How does a binder hold a surface where greasy and charged groups sit side by side? This site, on a thioredoxin domain-containing protein from the Parcubacteria group, combines a loop bearing valine and tryptophan, a partly hydrophobic helical stretch with a lysine, and several acidic side chains. Covering nonpolar groups is generally favorable, but taking water away from a charge is costly unless a polar partner replaces it.

Target sequence: MKLLKFGAVWCKECLVMKPMWAEIEEEIPELASEYYEADDNPEILKKYSVSDVPAFIFLDKEGTEILRLQGLQSKEELVKIVKENLDK

Starting nanobody: EVQLVESGGGLVQAGGSLRLSCAASGFTISTYNAYWYRQAPGKEREWVAAIDTDGKAGYADSVKGRFTISRDNSKNTVYLQMNSLKPEDTAVYYCNVARVTPTGEYYEYWGQGTQVTVSS

This is the structural model for those sequences.
Amino acid sequence: MKLLKFGAVWCKECLVMKPMWAEIEEEIPELASEYYEADDNPEILKKYSVSDVPAFIFLDKEGTEILRLQGLQSKEELVKIVKENLDK
Amino acid sequence: EVQLVESGGGLVQAGGSLRLSCAASGFTISTYNAYWYRQAPGKEREWVAAIDTDGKAGYADSVKGRFTISRDNSKNTVYLQMNSLKPEDTAVYYCNVARVTPTGEYYEYWGQGTQVTVSS
Repeated sequence: MKLLKFGAVWCKECLVMKPMWAEIEEEIPELASEYYEADDNPEILKKYSVSDVPAFIFLDKEGTEILRLQGLQSKEELVKIVKENLDK
Repeated sequence: EVQLVESGGGLVQAGGSLRLSCAASGFTISTYNAYWYRQAPGKEREWVAAIDTDGKAGYADSVKGRFTISRDNSKNTVYLQMNSLKPEDTAVYYCNVARVTPTGEYYEYWGQGTQVTVSS
């Protein structure tokens, strides 16, 4: 499983989510993730149909989308989702 | 006392330039993301520019290539350089800063605004 995180410098919700993901990634070091700054990556936003930030897209080992989340999330819900999908 | 104070607004001819300043007092601005917003009469406040703590900047489409946000942490100040001004840039410009602490606390401050008027 690979996580794609989308954010932007102007995005205040992204400001809240960045330290939350940093904590999760420290607690689950096997989580592979990539971060994309939206204003620098218009082609990647188009590829994944990302219309708003923050966005979190979970891909399986073949690169197929498992699920996506948008906006503020709770750490408890994110940890649950990560653990349920880590082996996919 | 925590304050953000904008300055540098005024009346300018179309095609002209202005530099807005946003001076912080009572706290250190270097750990905050900084933003400029504007509000024209009868319109909602809109985002204009942002700069993060590493100096990465972003702009609304309407101002890209004309406006530049910057920060000078040694002066505890954020700037907005506005070039090629148009009458539609006429608004009250607001400085805004926000951060999240390592413990998850959200802090946000707003200035009172400075008027920019662009005449044709």

Every structure and binding effect described here is computed, not measured. Residues are numbered sequentially along each chain, without an antibody numbering scheme. Target residues are always marked as such, and all others belong to the binder, whose three variable loops are CDR1, CDR2 and CDR3. Each design is built from and compared with the best one so far, called the parent.

## Positions 33 and 50

What happens when N33E in CDR1 is combined with A50G in CDR2? The result is a predicted loss. In the parent, N33 only grazes target V9 and L15, while A50 rests against target V9 and W10. The new design cannot be placed reliably on the target. Removing alanine's methyl group may leave a hydrophobic gap, but the added charge at 33 could also be responsible.

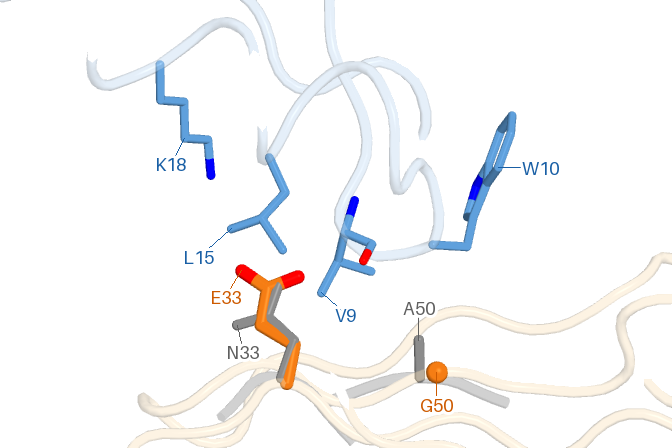
N33E and A50G near target V9, W10, L15 and K18, with old side chains gray, new ones orange and target residues blue. These views use one predicted model apiece and draw its polar contacts as dashes; the text follows the consensus of the predictions, so the two can differ.

## Position 35

Can arginine stand in for a CDR1 tyrosine, as in Y35R? It brings a large predicted loss. The parent's ring lies against target W10 and K12, and without it no dependable binding arrangement emerges. An aromatic ring suits both tryptophan and the carbon chain of lysine, whereas arginine probably gives up that fit and sets one positive charge beside another.

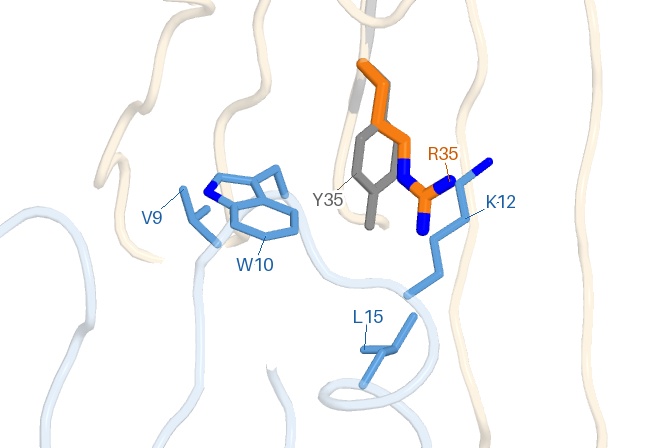
Y35R overlaid on the parent's pose, with target V9, W10, K12 and L15.

## Positions 50 and 102

How does A50K fare alongside P102V in CDR3? The predicted loss is large. The parent's A50 touches target V9 and W10, while P102 only brushes target E23, and where the new side chains sit is uncertain. A long, charged lysine seems ill suited to alanine's nonpolar spot, though replacing proline may also loosen CDR3.

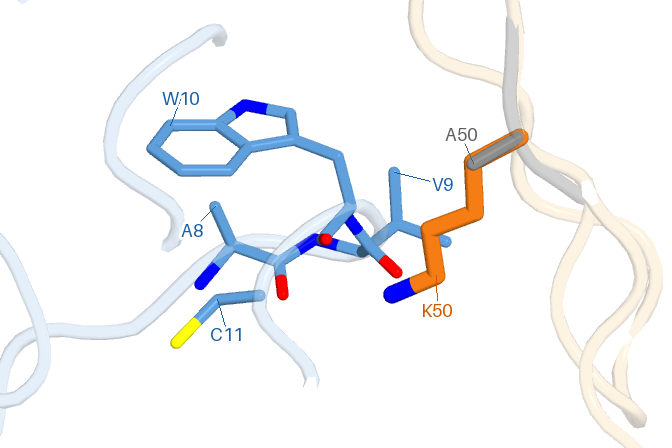
A50K overlaid on the parent's pose, with target A8, V9, W10 and C11.

## Positions 99 and 108

What do R99Y and E108Q, both in CDR3, do to the design? Together they give a predicted loss. R99 has little contact with target L15, but E108 forms a salt bridge with target K12. The new complex is too uncertain to read. Glutamine can hydrogen bond but cannot balance a lysine's charge, which is a plausible cause, although the two substitutions are not separated.

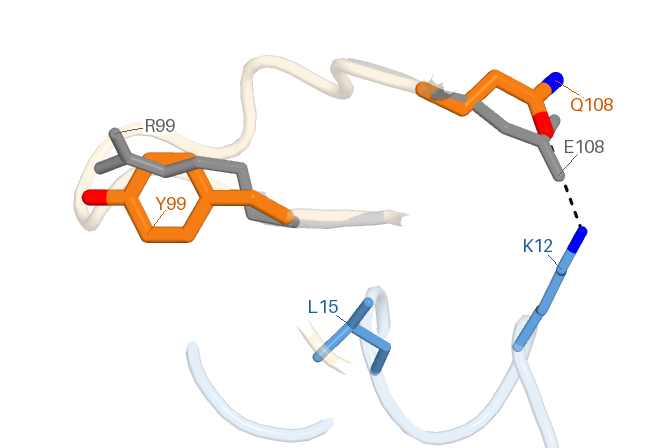
E108Q and R99Y beside target K12 and L15.

## Positions 50 and 58

What if A50K is paired with G58R, also in CDR2? A large predicted loss follows. The parent's A50 meets target V9 and W10, and G58 skims target V9. This design finds no convincing placement. Both designs with K50 fare badly, which casts suspicion on the lysine, but each carries a second substitution.

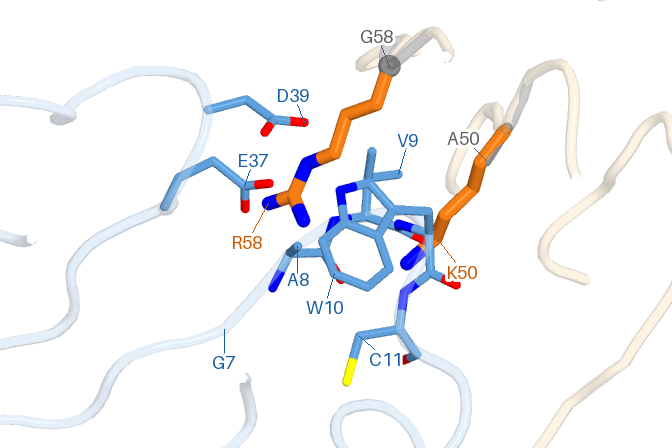
A50K and G58R overlaid on the parent's pose, near target V9, W10, E37 and D39.

## Positions 56 and 99

How does the interface respond to K56E in CDR2 together with R99K? It shows a predicted loss. K56 lies along target E37 and pairs its charge with target D40, while R99 hardly reaches target L15. No trustworthy structure results, but glutamate would be expected to repel those two acids. That seems a likelier cause than R99K, which preserves its charge.

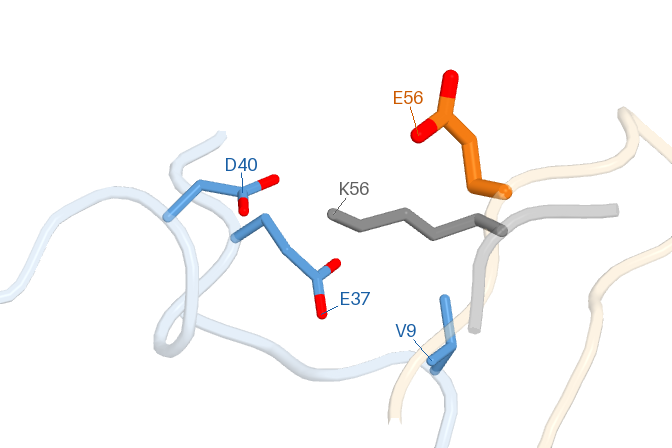
K56E with target V9, E37 and D40.

## Position 100

What does a larger hydrophobic side chain, V100F, do in CDR3? The outcome is a predicted loss. Valine sits against target L15 and V16 on the helix, and the phenylalanine design has no well-defined position. The ring may simply be too big: nonpolar neighbors reward extra carbon only when there is room for it.

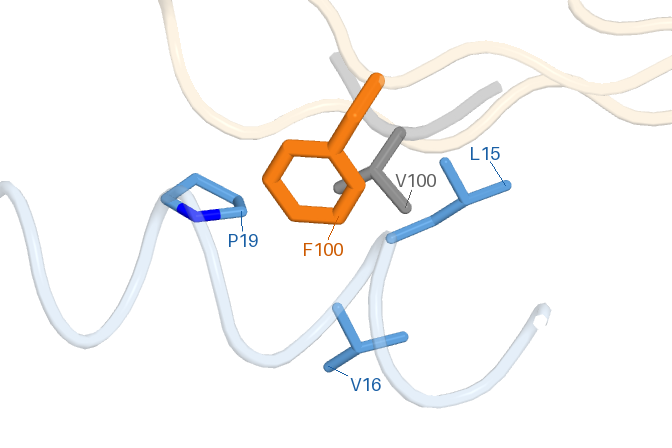
V100F beside target L15, V16 and P19.

## Position 52

What comes of trimming a CDR2 aspartate with D52A? Predicted binding is essentially unchanged, and the parent stays. D52 leans on target V9, which alanine scarcely reaches. Either that contact is worth little, or losing it is offset by removing a charge from beside a nonpolar group.

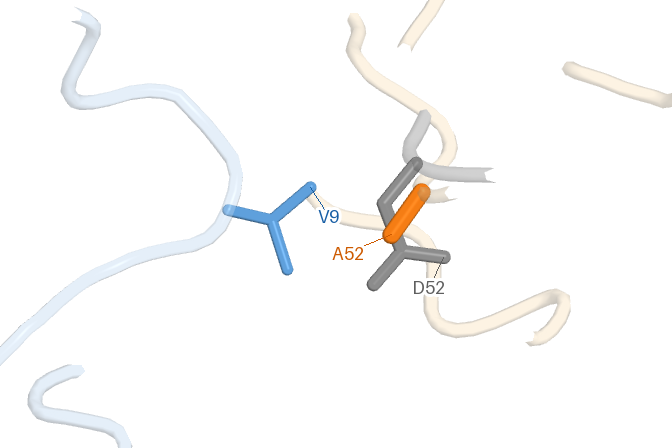
D52A next to target V9.

## Position 53

Does T53V, which swaps a hydroxyl for a methyl in CDR2, make a difference? There is no appreciable predicted change, and the substitution is not kept. Neither residue holds a lasting contact with the target, and their similar branched shapes probably leave the loop much as it is.

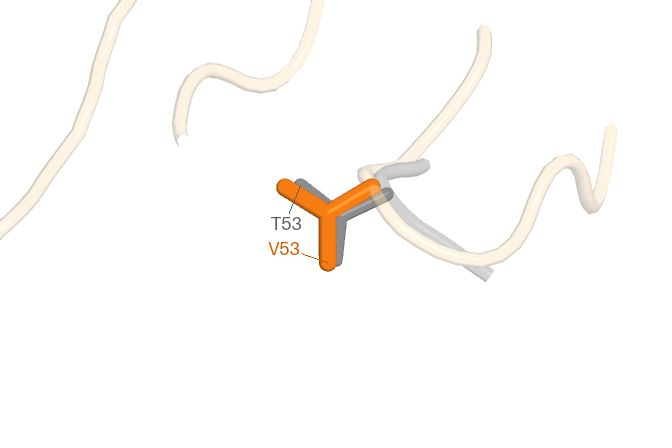
T53V, with no target residue close enough to be drawn.

## Positions 51 and 52

What about two conservative substitutions, I51L and D52N? The prediction stays about level, so neither is carried forward. Position 51 gives up a faint touch on target V9, asparagine keeps aspartate's contact with that valine, and A98 newly meets target K12. Together with D52A, this suggests that this parent does not need a charge at 52.

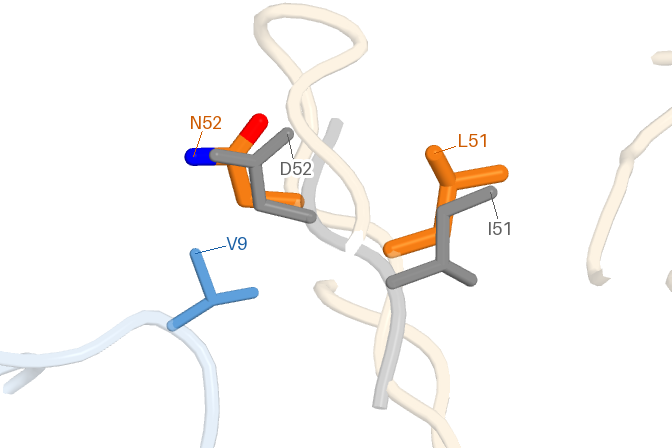
D52N and I51L near target V9.

## Positions 96 and 98

How do N96Y and A98I work out in CDR3? They produce a large predicted loss. In the parent, N96 hydrogen bonds to target K12 and A98 lightly touches target L15. The new binding geometry is unresolved. Because the target lysine is already surrounded by Y35, Y37, N96 and E108, two bulkier residues may crowd it while removing one of its partners.

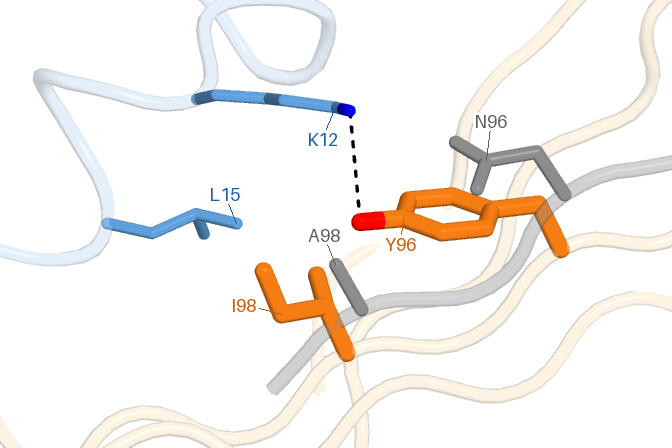
N96Y and A98I with target K12 and L15.

## Positions 57 and 58

What follows from A57V and G58S in CDR2? This pair earns a predicted gain and becomes the parent. Both old residues merely graze target V9. Now S58 hydrogen bonds to target D39, V57 has no persistent target contact, and K56 also settles against target V9. A short hydroxyl side chain is a natural donor to a carboxylate, making serine the likelier contributor, though valine could help by shaping the loop.

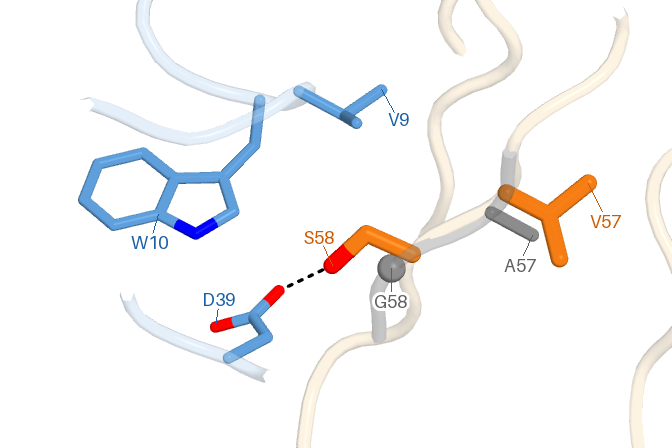
G58S and A57V near target V9, W10 and D39.

## Positions 33 and 50 again

With V57 and S58 in place, what do N33D and A50I do? The design suffers a large predicted loss. Unlike alanine, I50 contacts target V9 without target W10, and position 33 keeps only its light touch on target L15. Y35 also loses target W10, and K56 no longer rests on target V9 or E37.

New contacts appear, from Y37 to the backbone of target W10, W47 to target V9 and A98 to target K12, but they evidently do not compensate. Isoleucine's bulk may shift the target loop out of its seat, although a role for D33 cannot be excluded.

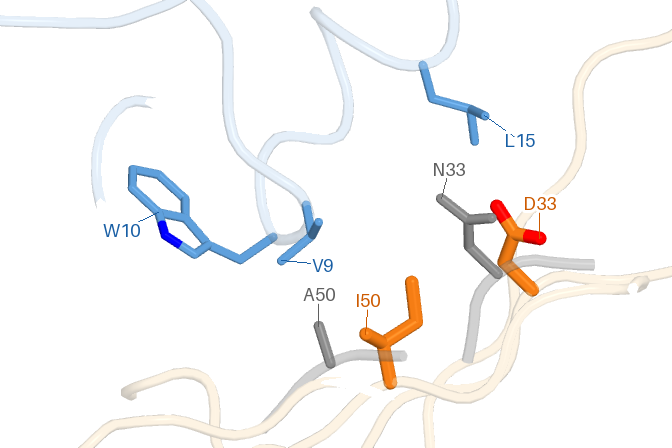
A50I and N33D with target V9, W10 and L15.

## Position 100 again

How does a small polar residue, V100S, do against the target helix? It delivers a predicted gain, and S100 joins V57 and S58 in the new parent. Valine touches target L15, V16 and P19, whereas serine keeps only target V16. Elsewhere, however, N33 closes onto target L15, A98 onto target K12 and P102 onto target P19. A smaller residue seems to let its neighbors approach, which would also fit the loss with phenylalanine.

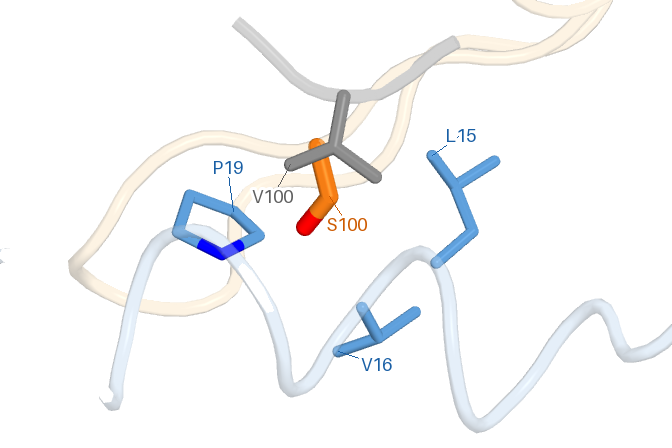
V100S beside target L15, V16 and P19.

## Position 98

What does an aromatic ring do when introduced by A98Y? A large predicted loss results from this single substitution. A98 now sits directly against target K12, and the tyrosine design yields no credible complex. The space probably fits a methyl group and little more, consistent with the earlier design containing A98I.

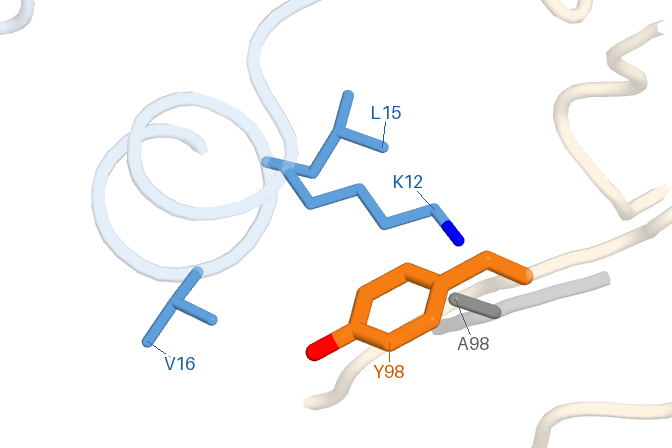
A98Y near target K12, L15 and V16.

## Positions 52 and 100

What is the effect of D52N combined with the reversal S100V? The pair incurs a large predicted loss. Position 52 just brushes target V9 either way. Valine regains target L15 and Y37 adds packing against target K12, but A98 parts from that lysine and P102 leaves target P19 and E23. This roughly mirrors V100S and points to valine, since asparagine at 52 appears tolerated in the earlier parent, though it is not tested alone.

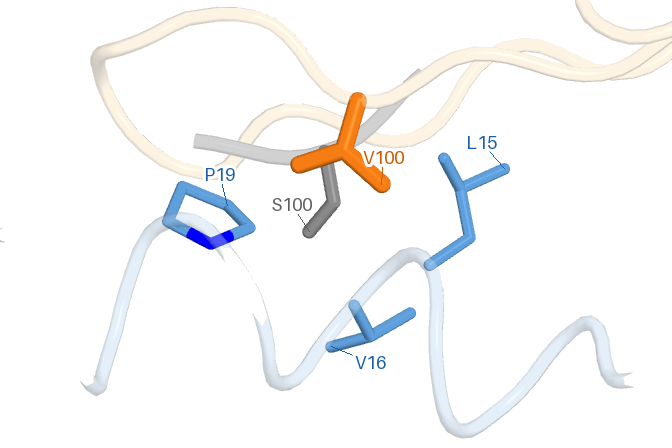
S100V with target L15, V16 and P19.

## Positions 98 and 102

How do two positive charges in CDR3, A98K and P102R, fare? The predicted loss is again large. The parent's A98 contacts target K12 and its P102 lies against target P19 and E23, but the new contacts cannot be assigned with confidence. Arginine might in principle pair with target E23, yet it sacrifices proline's compact rigidity, and K98 would put bulk and like charge beside target K12. Either could be responsible.

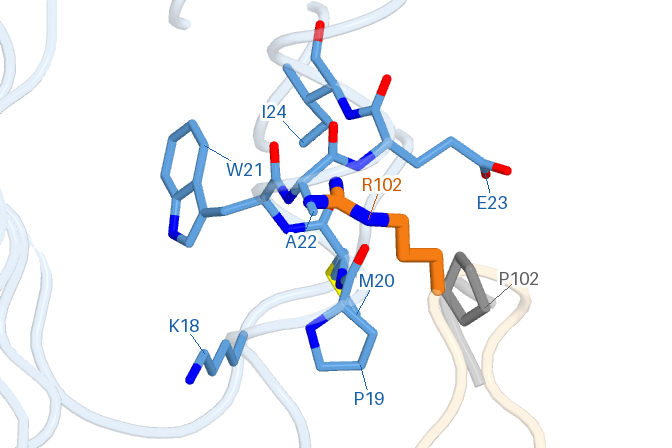
P102R overlaid on the parent's pose, near target P19, M20 and E23.

## Position 106

Can one ring replace another in CDR3, as in Y106H? The exchange causes a large predicted loss. Tyrosine presses against target V16, while histidine only skims target L15 and V16. The smaller, more polar ring probably covers this hydrophobic patch less well.

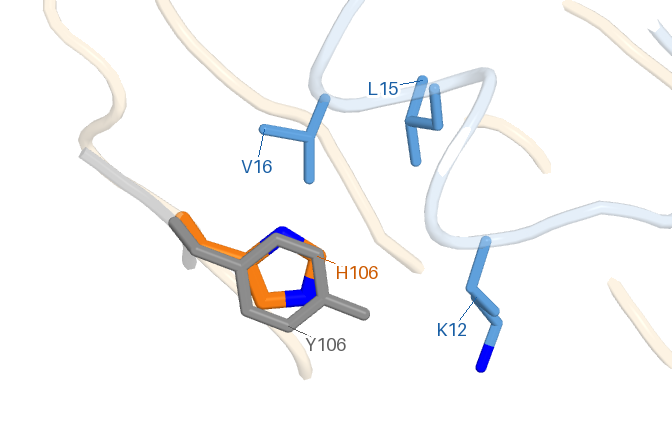
Y106H beside target K12, L15 and V16.

## Positions 51 and 100

Where do I51L and S100G take the design? They lead to a large predicted loss. Position 51 keeps its marginal touch on target V9, but glycine loses serine's contact with target V16 and only grazes target L15 and P19. A50 also separates from target W10. Glycine may offer too little surface or too much flexibility, while leucine may disturb neighboring A50, so the cause remains open.

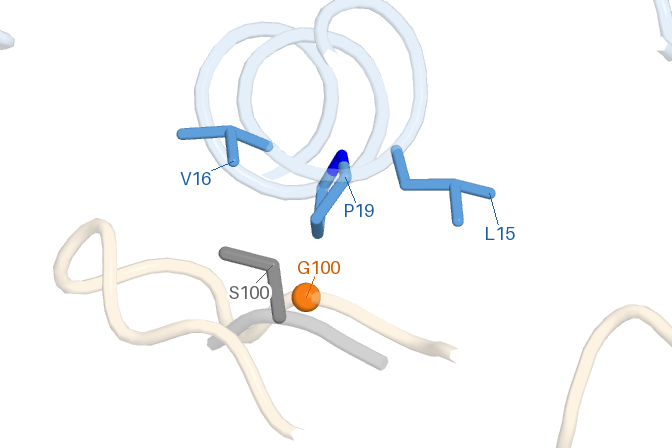
S100G near target L15, V16 and P19.

## What this target wants

The best design overall carries A57V, G58S and V100S. It shows a large predicted gain over the start, and its modelled interface is moderately confident.

Final sequence: EVQLVESGGGLVQAGGSLRLSCAASGFTISTYNAYWYRQAPGKEREWVAAIDTDGKVSYADSVKGRFTISRDNSKNTVYLQMNSLKPEDTAVYYCNVARSTPTGEYYEYWGQGTQVTVSS

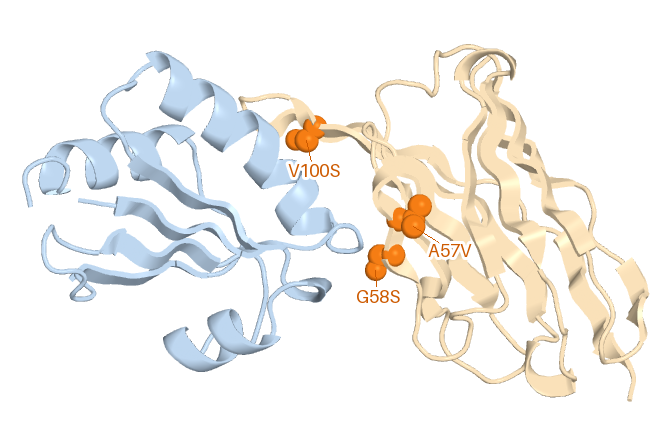
The whole final complex, with the target pale blue, the binder pale orange and the side chains that differ from the start as orange spheres.

The predictions favor a binder that encloses target K12. Y37 and N96 supply hydrogen bonds, E108 supplies the opposite charge, and the ring of Y35 and the methyl of A98 provide packing. At the target's V9 and W10 loop, they favor aromatic Y35 and a small alanine at 50, alongside framework W47, which, like Y37, is never varied. The target's acidic patch is met by a positive K56 for target D40 and a hydroxyl at 58 for target D39.

Along the target helix, the preferred combination is tyrosine at 106 and serine at 100 against target V16, with N33 on target L15 and P102 on target P19 and E23. Positions 52 and 53 appear tolerant, at least in the starting design. The evidence is most direct at 35, 98, 100 and 106, where single substitutions change the outcome, while the other preferences are inferred from pairs and contacts.

The predictions argue against positive charge beside target K12, negative charge at 56, added bulk at 50, 96, 98 or 100, and trimming 50 or 100 down to glycine. They favor side chains sized so that their neighbors can also reach the target.